# Designing a minibinder against a NUDIX hydrolase

The target is a NUDIX hydrolase from a Burkholderiaceae bacterium.

Target sequence, possibly a single domain of the protein: MPKSVSCGVIVRRAVGELLLGHATGSNYWDIPKGVRDAGETSIAAALRELREEAGIALRDDQLLDLGLHKYLPRKDLHLFALDPPEPTLDINACSCSTHYTPRYGGRELPEVDAYRWSSRLQVPELCGKNMVRVLMSLDW

Starting binder sequence: MPYYLFDDILARYLAFIARLLRRGRRRYSYDELKRYLYRRLPGFFAGMSRRQANRLIDRYIDEVENQFSDEELLELARRRRRR

All structures and binding effects here are model predictions, so experiments might show something different.

## Binder helix 4 and the surrounding contacts

What does P2K/R51K/Q67F do to the binding of the starting design?

Prediction: It impairs binding. Binder R51 forms salt bridges with target D37 and E52, whereas K51 finds no lasting partner despite keeping the charge. Binder position 2 loses a faint contact with target G25, and position 67 still only grazes target K129. The lost bridges are a plausible cause, though no mutation is isolated. The starting design remains the parent sequence, the best so far and the basis of the next variant.

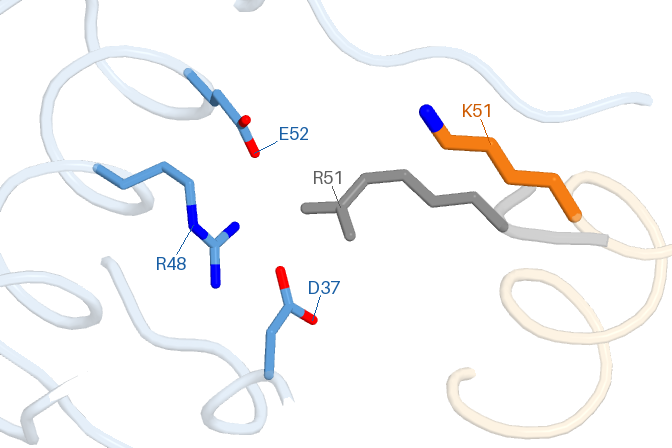
R51K near target D37, R48 and E52, with the old side chain gray, the new one orange and target residues blue. Each close-up shows one of several predicted models, with close polar atoms joined by dashes; a bond that most other predictions lack is treated as absent in the text.

Is there reason to worry that Y3D/S69Q/D70Q might harm binding?

Prediction: Yes, binding is expected to worsen greatly. In the parent sequence, Y3 rests against target G25 and S26, S69 skims target K129, and D70 lies against target P73 while pairing with R74. The variant cannot be placed reliably on the target, so its new contacts are unknown.

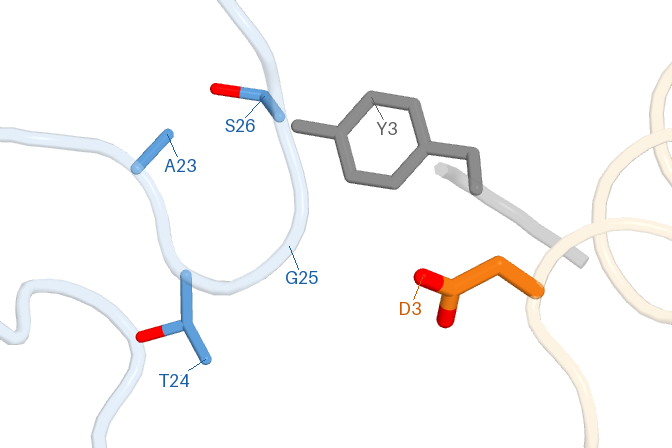
Y3D near target A23, T24, G25 and S26, with the variant laid onto the earlier design's pose.

Should F68L be considered a gain-of-binding variant?

Prediction: No, it loses binding. Either side chain in this binder loop only brushes target K129. Elsewhere, binder Y13 and Y28 lose their side-chain hold on target R74, although Y28 gains a backbone hydrogen bond to it. The phenylalanine may help indirectly, by supporting the binder's shape.

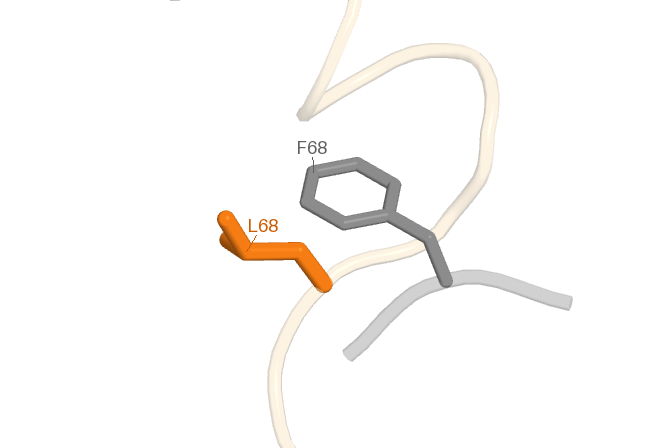
F68L, with no target residue close enough to be drawn.

Were the binder to carry Q67H, how would it fare relative to the parent sequence?

Prediction: Likely on par. Glutamine and histidine at this helix 4 position both make only glancing contact with target K129, which suggests that neither contributes much. The mutation is not kept.

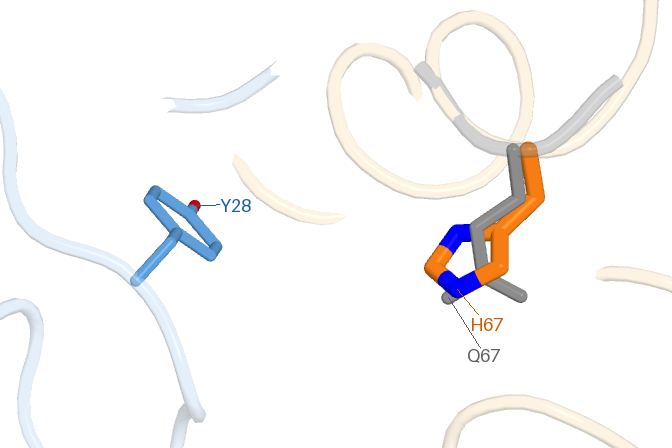
Q67H, shown with target Y28.

How does S29D/D58W/N66Q affect binding?

Prediction: It impairs binding severely. In the parent sequence, S29 grazes target R74, D58 sits against target V35, and N66 hydrogen-bonds to target N130, including its backbone. Bulky tryptophan or the longer glutamine might disturb the fit of helix 4, but without a dependable model of the complex the cause stays open.

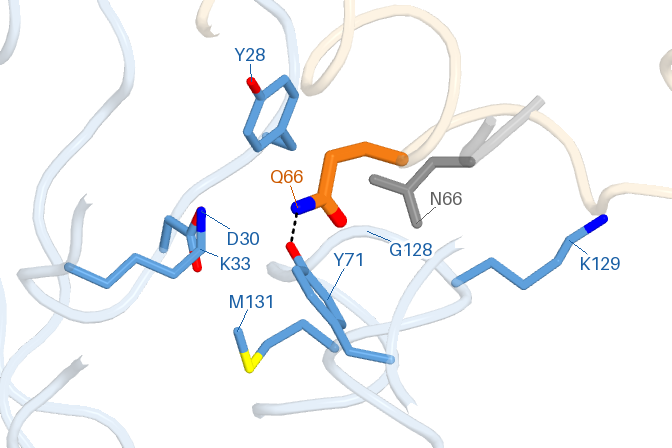
N66Q amid target residues including Y28, K33, G128 and K129.

Should a mutation as small as E65Q raise concern about binding?

Prediction: Yes, binding is expected to be far worse. Binder E65, on helix 4, lies against target L72 and P73, forms a salt bridge with R74 and makes a backbone hydrogen bond to N130. The variant has no reliable placement. Since glutamine keeps roughly the same shape, the negative charge beside target R74 is probably what matters.

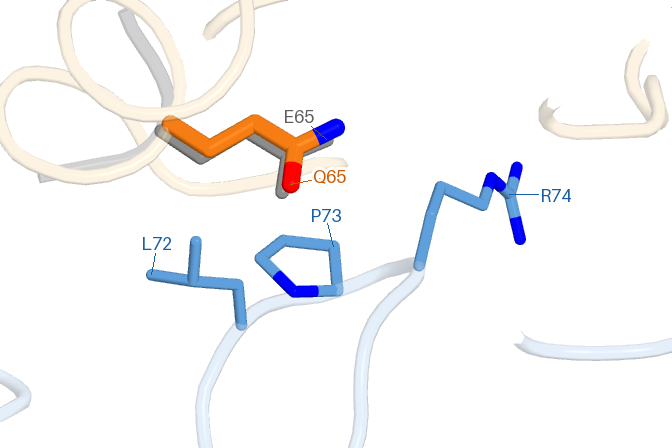
E65Q beside target L72, P73 and R74.

Does Y28R/N66D/D70N count as a gain-of-binding variant?

Prediction: No, it loses binding. In the parent sequence, Y28 and D70 both engage target R74, while N66 hydrogen-bonds to target N130. Adding a positive charge and removing a negative one near that arginine could be unfavorable, but the variant's position on the target is too uncertain to tell.

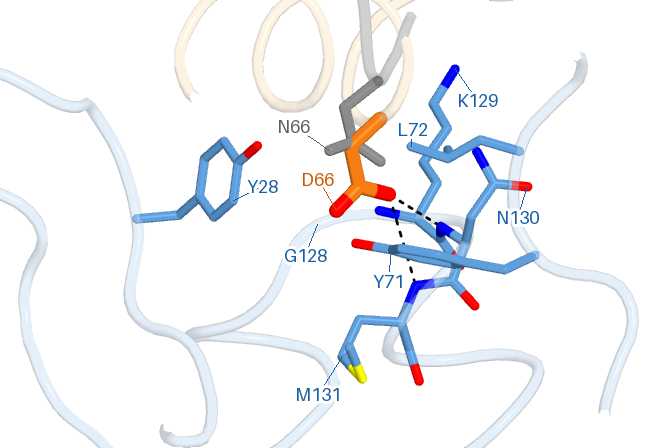
N66D with target residues including Y71, L72, K129 and N130.

## The target's S4 and R74 region and the binder's N-terminus

With Y30H, how would the binder fare against the target relative to the parent sequence?

Prediction: Likely better. Binder Y30, on helix 2, touches target S4, R74 and K75 and hydrogen-bonds to K75, whereas H30 keeps only the S4 contact in this model. Elsewhere, binder Y4 meets target Y104, binder R55 settles against target E111, and binder E63 hydrogen-bonds to target Y28, while binder R59 leaves target A23. The smaller ring may let the whole binder seat better. Y30H joins the parent sequence.

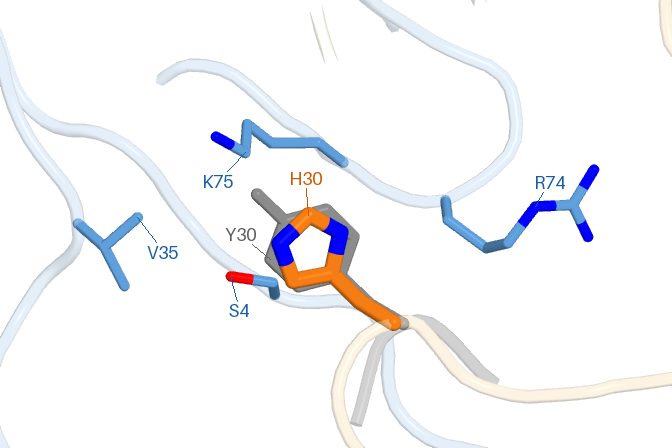
Y30H with target S4, V35, R74 and K75.

What effect does Y4I have on binding?

Prediction: It leaves binding about unchanged. Binder Y4, in the N-terminal loop, leans on target Y104, while I4 has no steady partner. That aromatic contact therefore seems dispensable. The parent sequence stays as it is.

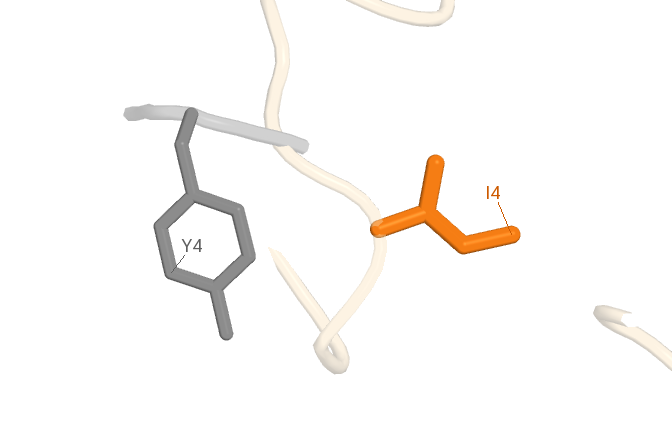
Y4I, with the old binder laid onto the new pose and no target residue near enough to draw.

Is Y13N a cause for worry about binding?

Prediction: Yes, binding is expected to fall sharply. Binder Y13, on helix 1, only grazes target R74 in the parent sequence, and N13 makes no lasting contact, a difference too small to explain the result. However, binder Y4, D8 and Y28 also lose contacts with target Y104, R103 and R74, respectively. The tyrosine may support the fold that presents them.

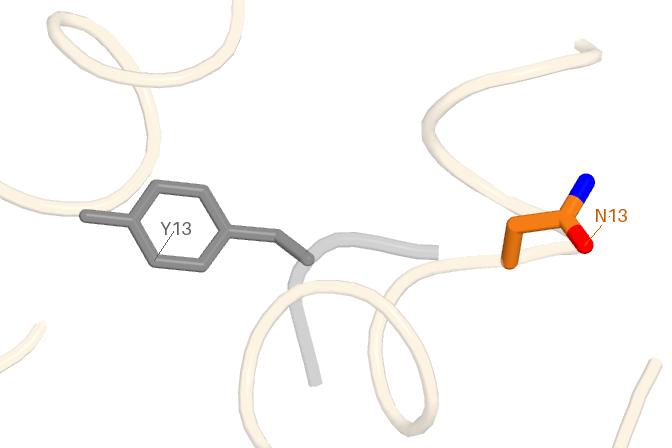
Y13N, with the old binder laid onto the new pose and no target residue within drawing range.

Should G43S/R59Q/D70L be classed as a gain-of-binding variant?

Prediction: No, it loses a great deal of binding. In the parent sequence, G43 skims target R103, R59 hydrogen-bonds to the backbone of target T24, and D70 pairs with target R74. Leucine cannot form that salt bridge, but the variant yields no trustworthy bound arrangement, and any of the mutations could contribute.

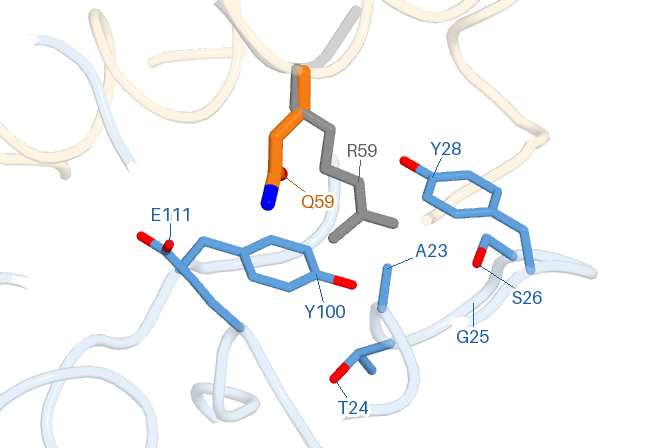
R59Q near target residues including A23, T24 and Y100, with the variant laid onto the earlier design's pose.

## The target's Y100 loop and binder helix 2

Were the binder to carry Y3P/Y4N/G47R, how would it compare with the parent sequence?

Prediction: It would likely bind better. Binder Y3 has no steady contact at this stage, and P3 takes over the contact with target Y104 that position 4 gives up. On binder helix 3, R47 just reaches target T101 and G106, where glycine had no partner. Binder R59 also regains target A23, and binder N66 bonds to the backbone of target N130, although binder D58 and E63 each lose a contact. No single mutation can take the credit, and all are carried forward.

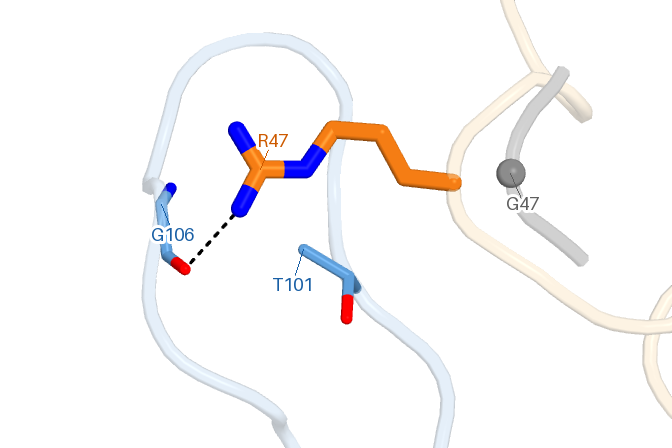
G47R near target T101 and G106.

What does H30Y/Y60R/N66Q do to binding?

Prediction: It impairs binding greatly. Binder position 30 trades target S4 for R74 while keeping K75, and binder R60 gains a contact with target Y100 that Y60 lacked. Binder Q66 gives up the hydrogen bonds to target N130, turning to G128 and the backbone of K129. Undoing the favorable Y30H probably contributes, and leaving target N130 may add to the cost.

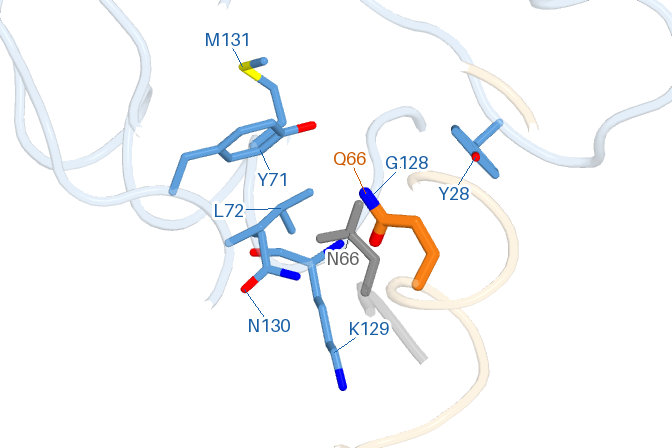
N66Q with target residues including G128, K129, N130 and M131.

Should one worry that M48N might spoil binding?

Prediction: No, it should enhance it. Binder M48, in the loop before helix 4, rests on target Y100. N48 keeps that contact, adds target T101 and hydrogen-bonds to its backbone, so a short amide seems well suited to this target loop. Binder E63 also regains its hydrogen bond to target Y28, while binder R51 loses its bridge to target D37. M48N joins the parent sequence.

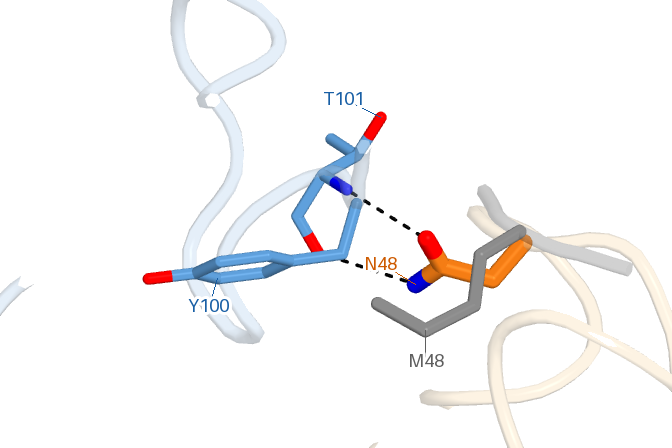
M48N beside target Y100 and T101.

Is H30F a gain-of-binding variant?

Prediction: No, it loses binding. Binder H30 nestles against target S4 and K75, whereas F30 leans on R74. Binder R51 loses its bridge to target E52, binder E63 leaves target Y28, and binder R12 approaches the like-charged target R103. Since tyrosine also fares worse than histidine, this site may prefer the smaller ring.

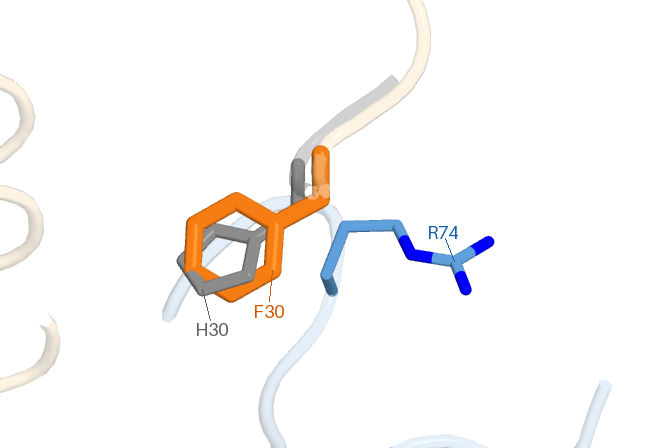
H30F near target R74, with the old binder laid onto the new pose.

## The target's charged patches

If the binder carried D70Y, how would it fare relative to the parent sequence?

Prediction: Likely far worse. Binder D70, on helix 5, touches target P73 and forms a salt bridge with R74, while Y70 holds neither. The binder shifts, and its Y13 and Y28 lose their hydrogen bonds to target R74 too. Every variant that replaces D70 fares worse, suggesting that this small acid anchors the group around the arginine.

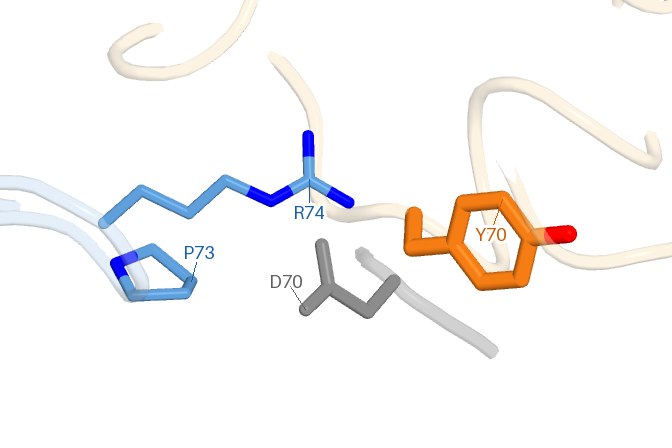
D70Y with target P73 and R74.

How does the binder mutation Y28V change binding?

Prediction: It impairs binding. Binder Y28 lies along target R74 and hydrogen-bonds to it. V28 still touches the arginine but can bond only through its backbone. The tyrosine's broad ring and hydroxyl probably make the better partner for a long, charged side chain.

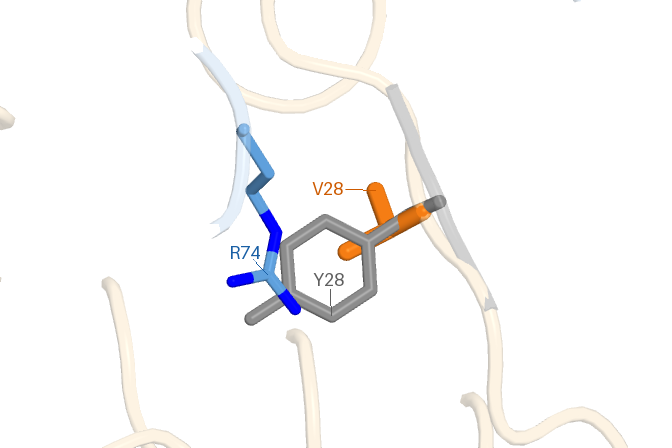
Binder Y28V beside target R74.

Is there cause for concern that D8K/R55I/E63T might weaken binding?

Prediction: Yes, binding is expected to be much weaker. Binder D8 pairs with target R103, a contact that K8 loses. Binder R55 forms salt bridges with target E49, E52, E53 and E111, whereas I55 merely brushes E111. Binder T63 only grazes target Y28, to which E63 hydrogen-bonds. Leaving the acidic cluster without its arginine is a plausible major cost, though the mutations are not separated.

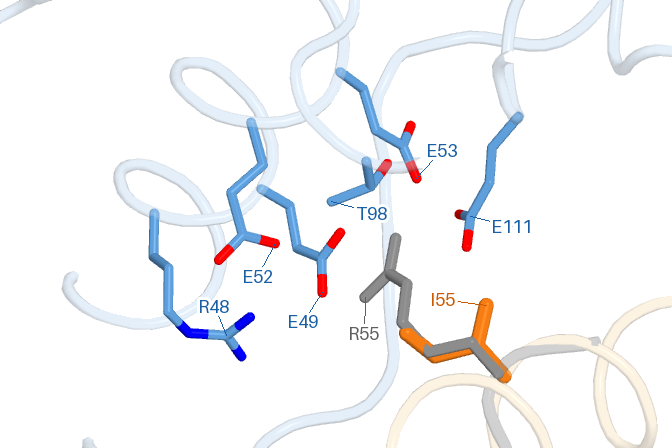
R55I among target R48, E49, E52, E53, T98 and E111.

## The whole interface

The best design overall carries Y3P/Y4N/Y30H/G47R/M48N. It is predicted to bind far better than the starting design, and its interface is modelled with confidence.

Final binder sequence: MPPNLFDDILARYLAFIARLLRRGRRRYSHDELKRYLYRRLPGFFARNSRRQANRLIDRYIDEVENQFSDEELLELARRRRRR

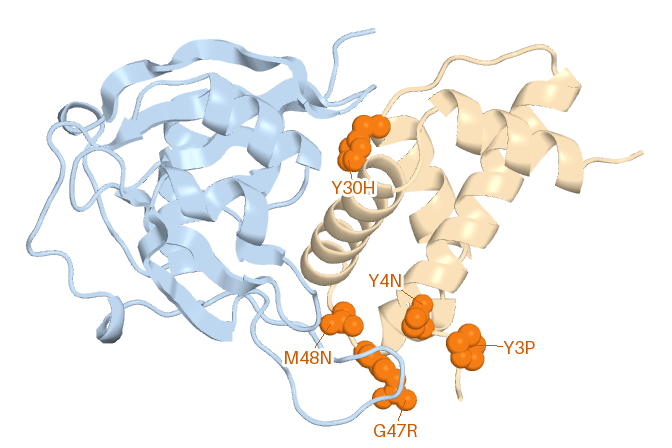
The final complex, with the target pale blue, the binder pale orange and side chains that differ from the start as orange spheres.

The predictions favor a binder that surrounds target R74 with acids at positions 65 and 70 and tyrosines at 13 and 28, each supported by a single-mutation variant. Single mutations also favor histidine at binder position 30, near target S4 and K75, asparagine at 48, against the backbone of target T101, and phenylalanine at 68, perhaps for structural support.

Other preferences rest on modelled contacts and combined mutations, so they are less certain. These are binder arginines at 51 and 55 facing the target's acidic cluster, an arginine at 59 by target T24, acids at 8 and 63 for target R103 and Y28, and an asparagine at 66 for target N130. Binder positions 4 and 67 appear more tolerant. The predictions disfavor removing the acids around target R74, trimming the binder's aromatic residues at 13, 28 or 68, and placing a larger ring at position 30.